Target: thiol-disulfide isomerase from Cyanophyceae

Target sequence: MKENSIENSTEVFEKVLLEKKEVHYTLRLYIAGTGLQSIVALKNLQKICDEYLPGKHELEVIDIYEQPERLQTENIVAIPTLLKVFPKPYQRIIGNFSDKQKVLTALGLI

Starting nanobody (VHH), numbered sequentially along the chain: EVQLVESGGGLVQPGGSLRLSCAASGFTFAFYDVIGWVRRAPGKGEELVARLNLFSGSTSYADSVKGRFTISADISKNTAYLQMNSLRVEDTAVYYCARGNTWTSNSPSANAYWGQGTLVTVSS

Folding the sequences together gives this model.
């Protein structure tokens, strides 16, 4: 395997972007319903993901009013909660993610 | 009763176009929903054709349909769409609309709602 097997610079650039997509954050956000607190949490999180993980994350949103069984499966004790499932280490962050530095630290982005 | 009702399928010649609709009934699409179109061709498994994240507006498509198909939604009408252009015989399939909150790889999440499907036949 070699990165220099690409035939032209446009193809090299596209291939690098595809390879970066394979280094992929798996995130889960637990919310309670569709109210303001849930919107704020998702808005703050999406802003961070767009800025620091563009095209390099997958986010599952779990509304506990629709999937209450997921609380026990993941040992969720507070809402909202963000889980960083991948890459290791596994992390959980409780709150609405308004403290950007705290979230970035937990995600291993700073 | 929670339902997704697809419509707009039919018989079309190669190179033609169809627009599929997916109307939600018994629930309203939530701001965090992910909508997808999945197709099942005769003798084949399911293929996730298109995905739309309602919150971010981001979309993704199977390589087989990129540049030809467009997923969209009109939240005020509680309806999602799949615009299919430059249709080919290999696009012949039953098309299902799905709603979920997780879309990994090539399958909808465990909490997906599915429609009954609408048949698209591309034949000369």
């Amino acid at each position: 395997m070699k990165e220099n097997s690409i035939e032209n610079s446009t193809e090299v650039f596209e291939k690098v972007l595809l390879e970066k997509k394979e280094v992929h954050y798996t995130l889960r956000l637990y919310i309670a319903g569709t109210g303001l607190q849930s919107i704020v949490a998702l808005k703050n999180l999406q802003k961070i993901c767009d800025e620091y993980l563009p095209g390099k994350h997958e986010l599952e949103v779990i509304d506990i009013y629709e999937q209450p069984e997921r609380l026990q499966t993941e040992n969720i004790v507070a809402i909202p909660t963000l889980l960083k499932v991948f890459p290791k280490p596994y992390q959980r962050i409780i709150g609405n993610f308004s403290d950007k530095q705290k979230v970035l630290t937990a995600l291993g982005l700073i | 009763e929670v339902q997704l009702v697809e419509s707009g399928g039919g018989l079309v010649q190669p190179g033609g176009s169809l627009r599929l609709s997916c109307a939600a009934s018994g629930f309203t699409f939530a701001f965090y929903d992910v909508i997808g179109w999945v197709r099942r061709a005769p003798g084949k498994g399911e293929e996730l054709v298109a995905r739309l994240n309602l919150f971010s507006g981001s979309t993704s498509y199977a390589d087989s349909v990129k540049g030809r198909f467009t997923i969209s939604a009109d939240i005020s009408k509680n309806t999602a769409y799949l615009q299919m252009n430059s249709l080919r015989v290999e696009d012949t399939a039953v098309y299902y609309c799905a709603r979920g909150n997780t879309w990994t790889s090539n399958s909808p999440s465990a909490n997906a709602y599915w429609g009954q499907g609408t048949l698209v036949t591309v034949s000369s």

All structures and binding outcomes here were computed rather than measured.

The first design changed Y to W at position 32, in CDR1, and ranked lower than the starting nanobody, the initial template. The tyrosine had rested against target I31, V61 and D63 and hydrogen-bonded to D63. No reliable binding pose emerged with tryptophan, whose larger ring lacks the hydroxyl and may have fitted this site poorly.

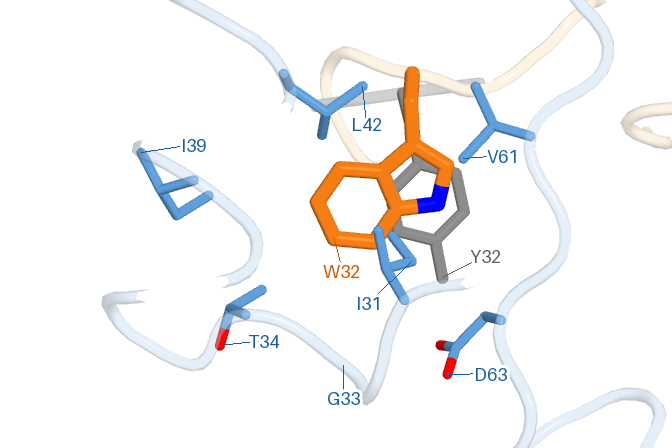
Y to W at position 32 near target I31, V61 and D63, with the old side chain gray, the new one orange and target residues blue. These views use one predicted model apiece and draw its polar contacts as dashes; the description keeps to bonds found in a majority of the models.

Combining F to K at position 31 in CDR1 with N to I at position 101 and N to V at position 111 in CDR3 made predicted affinity fall sharply. Binder F31 had covered target T34, S38, I39 and L42, while N101 and N111 had hydrogen-bonded to the target's V61 backbone and E66, respectively. The variant could not be placed with confidence, and no single mutation could be blamed.

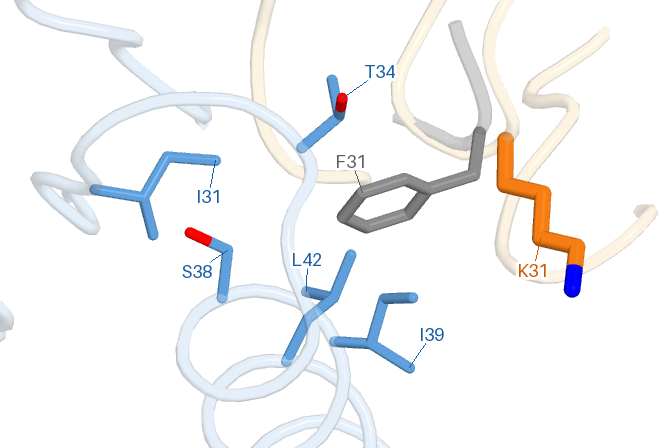
F to K at position 31, overlaid on the template's pose near target T34, S38, I39 and L42.

With Y to P at position 32, the design came out far behind in the prediction. Its pose was uncertain, but proline offers neither an aromatic ring for target I31 and V61 nor a hydroxyl for D63. It may also have distorted CDR1.

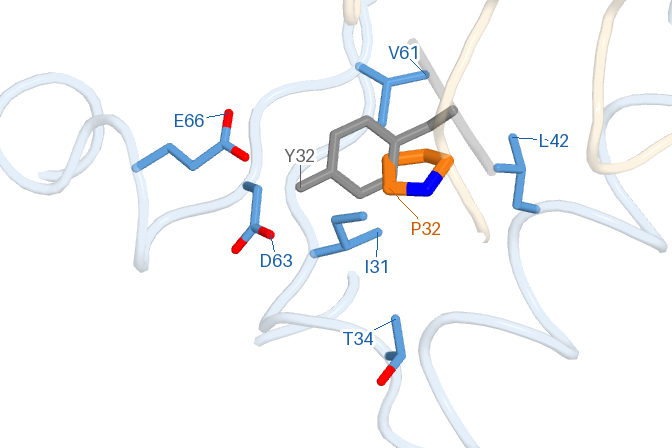
Y to P at position 32, near target I31, V61 and D63.

T to P at position 102, in CDR3, was predicted to be deleterious. Threonine had lain against target E60, and the proline variant had no dependable pose. Proline restricts the backbone and removes its amide hydrogen, which might have disturbed the shape of the loop.

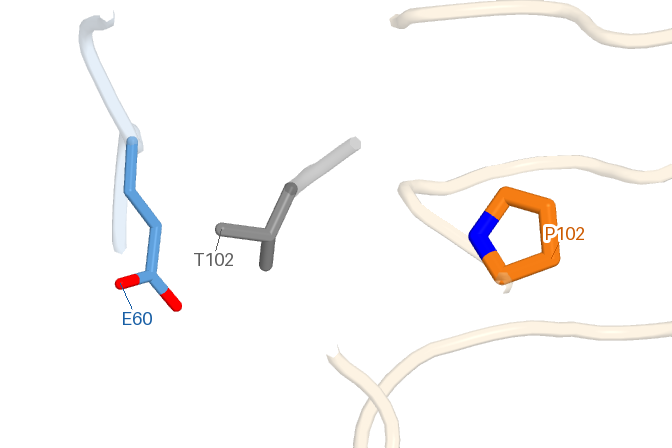
T to P at position 102, overlaid on the template's pose beside target E60.

Mutating R to Y at position 99, in CDR3, was expected to hurt badly. The arginine had formed a salt bridge with target E66, which uncharged tyrosine cannot replace. Losing that charge pair was a plausible cause, although the variant's own placement was unresolved.

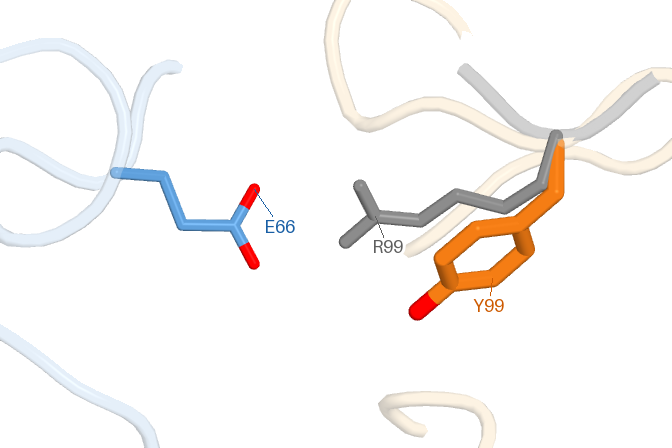
R to Y at position 99, overlaid on the template's pose beside target E66.

Predicted affinity rose with T to N at position 104, in CDR3. Threonine had leaned on target E58, whereas asparagine lay against the neighboring H57 and hydrogen-bonded to it. The longer reach of the amide probably allowed this bond, which appeared to outweigh a lost contact between binder N111 and target Q67. This design became the template.

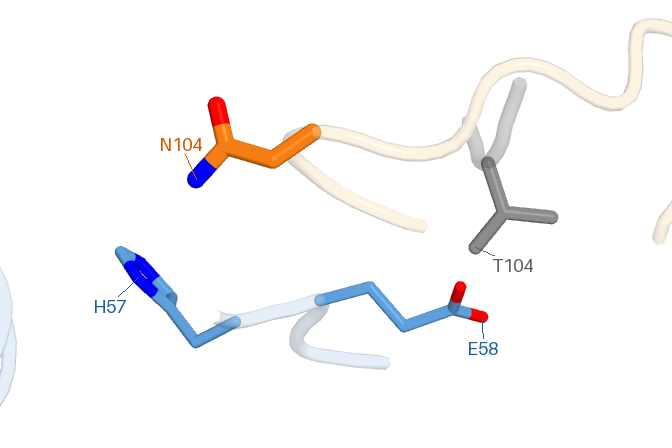
T to N at position 104 near target H57 and E58, with the old binder overlaid on the new pose.

S to L at position 56, in CDR2, was predicted to be neutral. Serine had only grazed target Q46, and leucine made fuller contact with it. However, binder F55 lost its own contact with Q46, and binder T102 left target E60. The gain and losses may have cancelled, and the template kept its serine.

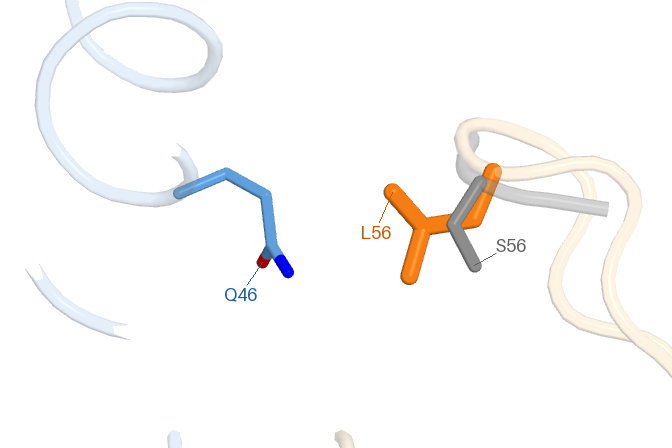
S to L at position 56, beside target Q46.

A design carrying Y to W at position 32, F to R at position 55 and S to K at position 105, one in each CDR, ranked far lower. Binder F55 had sat on the target helix at L42, K43 and Q46, and binder S105 had just brushed target E58. No trustworthy pose was found. W32 had already ranked lower alone, and an arginine near target K43 could have added charge repulsion.

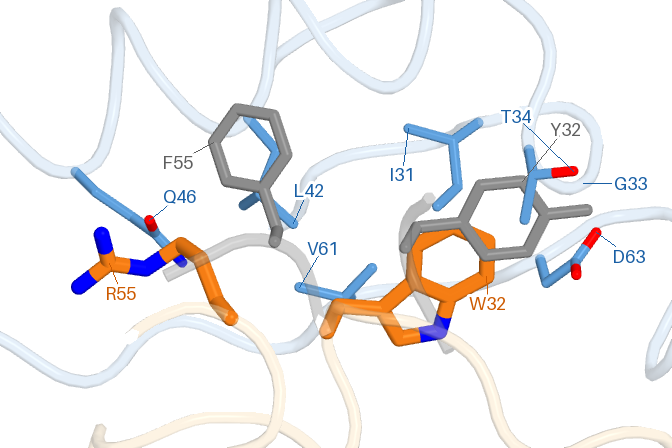
Y to W at position 32 and F to R at position 55, near target I31, L42, Q46, V61 and D63.

Together, T to P at position 102, N to S at position 104 and N to F at position 111 were predicted to be strongly deleterious. In the template, T102 had touched target E60, N104 had hydrogen-bonded to target H57, and N111 had by then formed a hydrogen bond to target E60. The new contacts could not be assigned reliably. The proline, unfavorable alone, probably accounted for part of the drop.

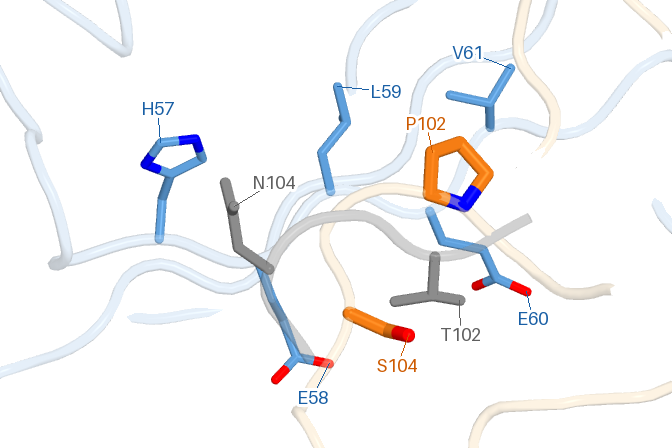
N to S at position 104 and T to P at position 102, overlaid on the template's pose along target H57 to V61.

W to F at position 103, in CDR3, came out ahead in the prediction and was carried forward. Both rings nestled among target L42, Q46, L59 and V61, where helix meets strand, and both residues made a backbone-to-backbone hydrogen bond with L59. Binder N104 lost its packing against target H57 but kept the hydrogen bond. The smaller ring may have suited this largely hydrophobic site better, though the contacts did not explain the gain.

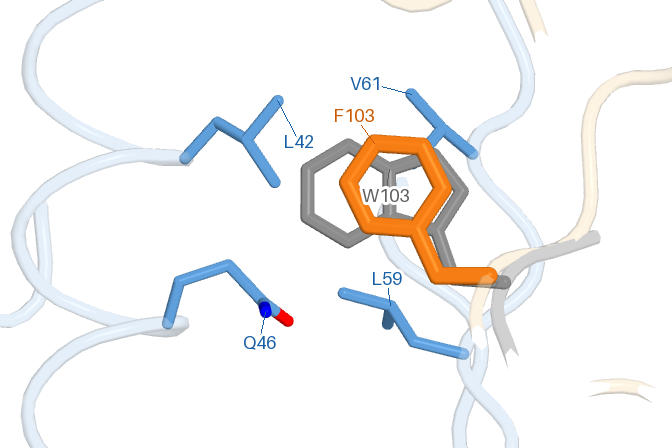
W to F at position 103, among target L42, Q46, L59 and V61.

On this template, S to R at position 105 ranked lower. The serine now sat against target E58, while arginine only skimmed target H24 and E58, and binder F103 lost contact with target Q46. Despite its complementary charge, arginine formed no salt bridge, perhaps because it was too long for a position so close to the target.

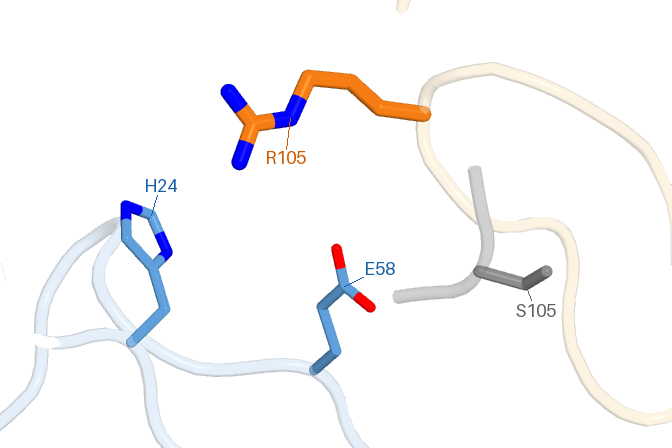
S to R at position 105 near target H24 and E58, with the old binder overlaid on the new pose.

When N to W at position 101, N to S at position 104 and S to P at position 105 were combined, predicted affinity fell steeply. Binder N101 had held the backbone of target V61 through both its own backbone and its side chain, while N104 and S105 had met target H57 and E58. The variant had no convincing pose. Three contacts along one target strand were altered at once, so their effects could not be separated.

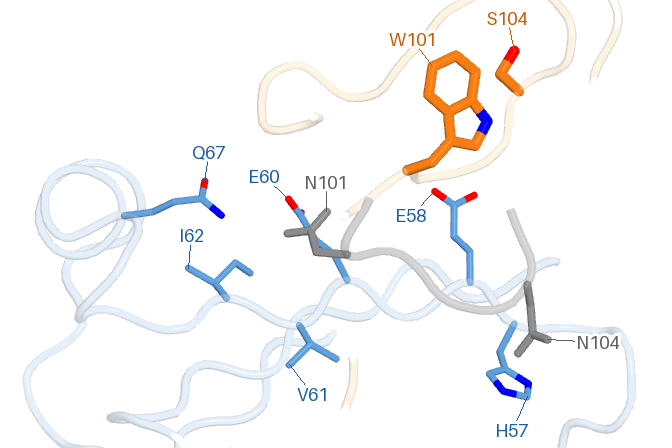
N to W at position 101 and N to S at position 104, overlaid on the template's pose near target H57, E58, E60 and V61.

The design with N to M at position 101, N to D at position 104 and N to Q at position 111 came out far behind in the prediction. D104 kept the hydrogen bond to target H57, and Q111 reached target Q67, where the template's N111 no longer had a stable partner. M101, however, made no lasting contact, the pose shifted, and binder T102 left target E60. Loss of the bonds to target V61 was the likeliest cause, although it was not tested alone.

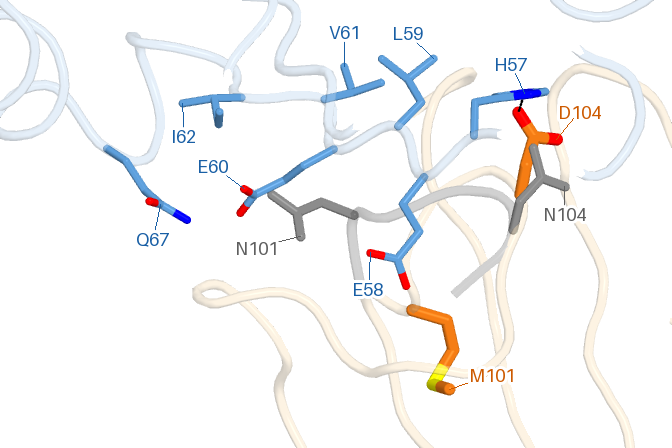
N to D at position 104 and N to M at position 101, along target H57 to I62.

R to K at position 99, N to Y at position 101 and S to N at position 105 were jointly expected to hurt a great deal. Lysine preserved the salt bridge with target E66, and N105 added a hydrogen bond to target E58. Y101 lost both bonds to target V61, and binder T102 lost a contact with target E58. This again suggested, without isolating it, that position 101 tolerated larger side chains poorly.

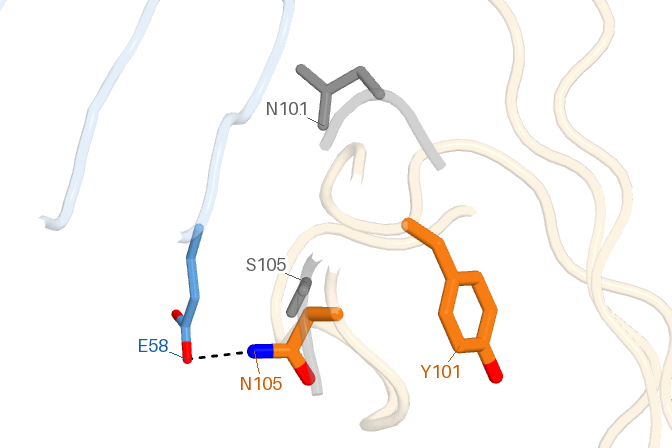
N to Y at position 101 and S to N at position 105 near target E58, with the old binder overlaid on the new pose.

By itself, S to H at position 105 ranked far lower. Serine had fitted against target E58, but the histidine variant could not be positioned reliably. As with arginine, the side chain may have been too bulky.

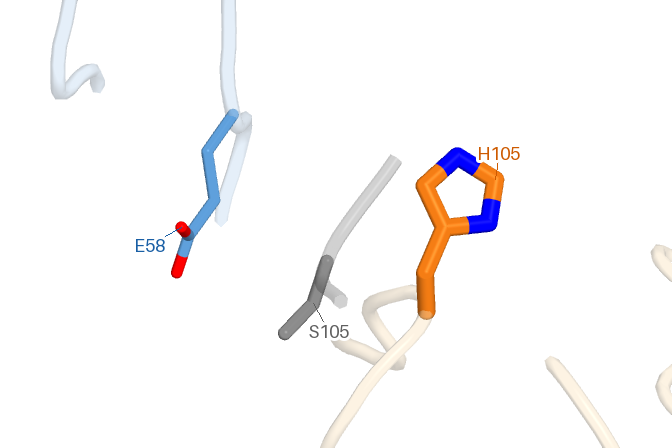
S to H at position 105, overlaid on the template's pose beside target E58.

N to F at position 111 was predicted to be beneficial and joined the template. Neither residue touched the target consistently, and binder T102 and S105 both lost contact with target E58, so the interface offered no explanation. The same mutation had been part of a much lower-ranked triple on an earlier template, showing how little a combination can reveal about one member.

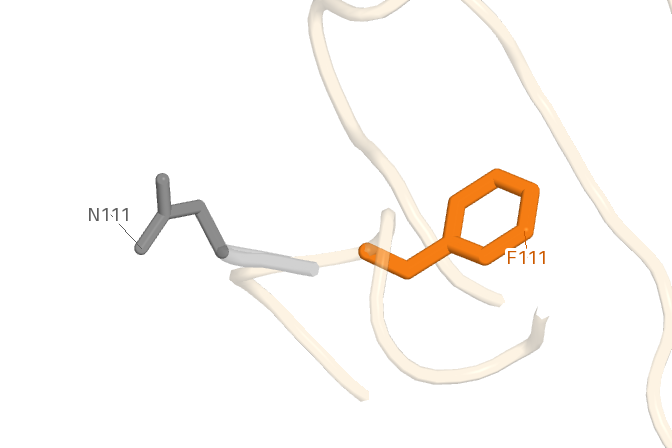
N to F at position 111, with the old binder overlaid on the new pose and no target residue close enough to draw.

Predicted affinity fell a long way with F to N at position 55, F to G at position 103 and S to R at position 105. Binder F55 had covered target L42 and K43, F103 had filled the space among target L42, Q46, L59 and V61, and S105 had lightly touched target E58. No clear pose remained. Removing two rings around L42 probably stripped away much hydrophobic contact, on top of an arginine that had been unfavorable alone.

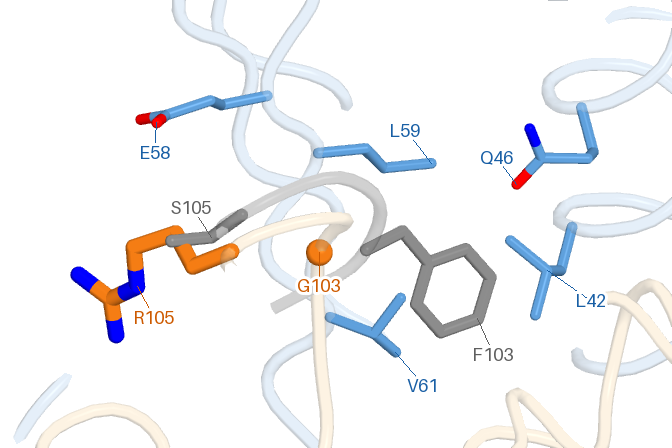
F to G at position 103 and S to R at position 105, near target L42, Q46, E58, L59 and V61.

In CDR1, F to S at position 31 was expected to hurt. Phenylalanine had spanned target T34, S38, I39 and L42, whereas serine scarcely reached T34 and I39. Binder Y32 gained contact with target T34, and binder F55 with target I39, but these apparently did not make up for the missing ring.

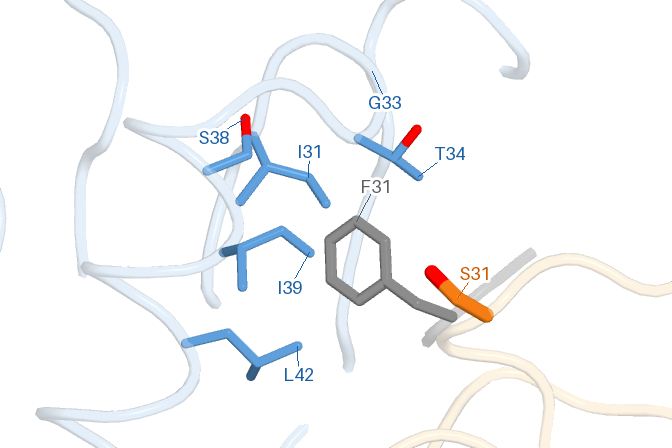
F to S at position 31, near target T34, S38, I39 and L42.

A design combining D to N at position 33 in CDR1 with L to I at position 52 and N to T at position 53 in CDR2 ranked higher and became the template. None of these positions had a persistent target contact before or after. Binder N101 lost its side-chain hydrogen bond to target V61 while keeping the backbone one. An indirect effect on loop shape or charge was possible, but the contacts did not account for the gain, and no one mutation could be credited.

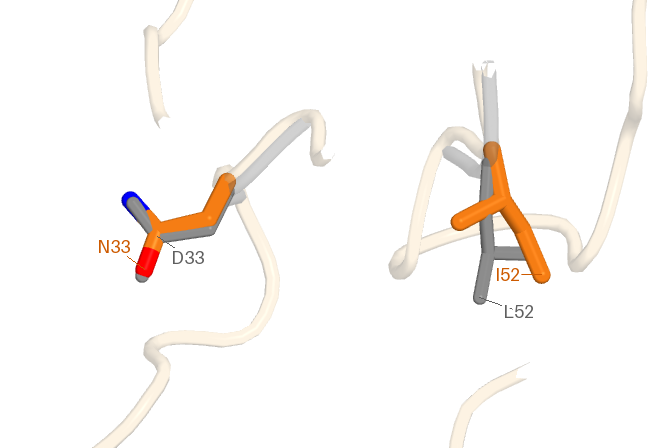
D to N at position 33 and L to I at position 52, with no target residue close enough to draw.

That design was the best overall. Carrying N33, I52, T53, F103, N104 and F111, it ranked far higher than the starting nanobody and had a confidently predicted interface.

Final sequence: EVQLVESGGGLVQPGGSLRLSCAASGFTFAFYNVIGWVRRAPGKGEELVARITLFSGSTSYADSVKGRFTISADISKNTAYLQMNSLRVEDTAVYYCARGNTFNSNSPSAFAYWGQGTLVTVSS

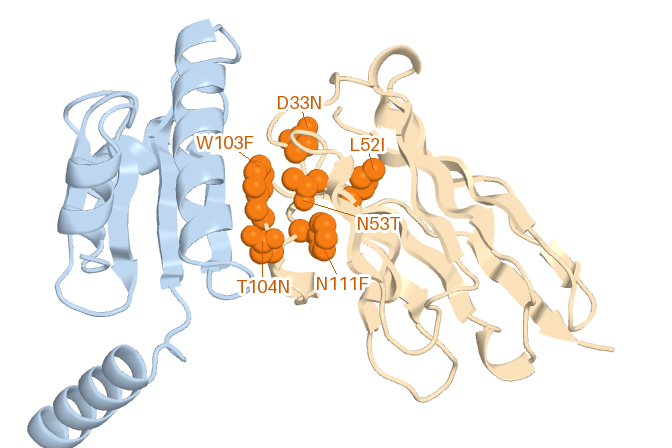
The final complex, with the target pale blue, the binder pale orange and side chains that differ from the start as orange spheres.

The predictions favored a binder with aromatic rings gathered around target L42: F31 and F55 on the helix, and F103, in preference to tryptophan, between helix and strand. They also favored tyrosine at position 32, to cover target I31 and V61 and hydrogen-bond to D63, and a positive charge at position 99 opposite target E66. Along the target strand from H57 to V61, the preferred CDR3 made backbone hydrogen bonds from positions 101 and 103 and carried compact polar side chains at N101, T102, N104 and S105. Binder F111 and the group of N33, I52 and T53 were predicted to help without steady target contact.

The predictions argued against tryptophan or proline at position 32, proline at 102, loss of the ring at 31 or the charge at 99, and bulky residues at 105. Larger side chains at 101 and removal of the rings at 55 and 103 also looked unfavorable, though that evidence came only from combined mutations.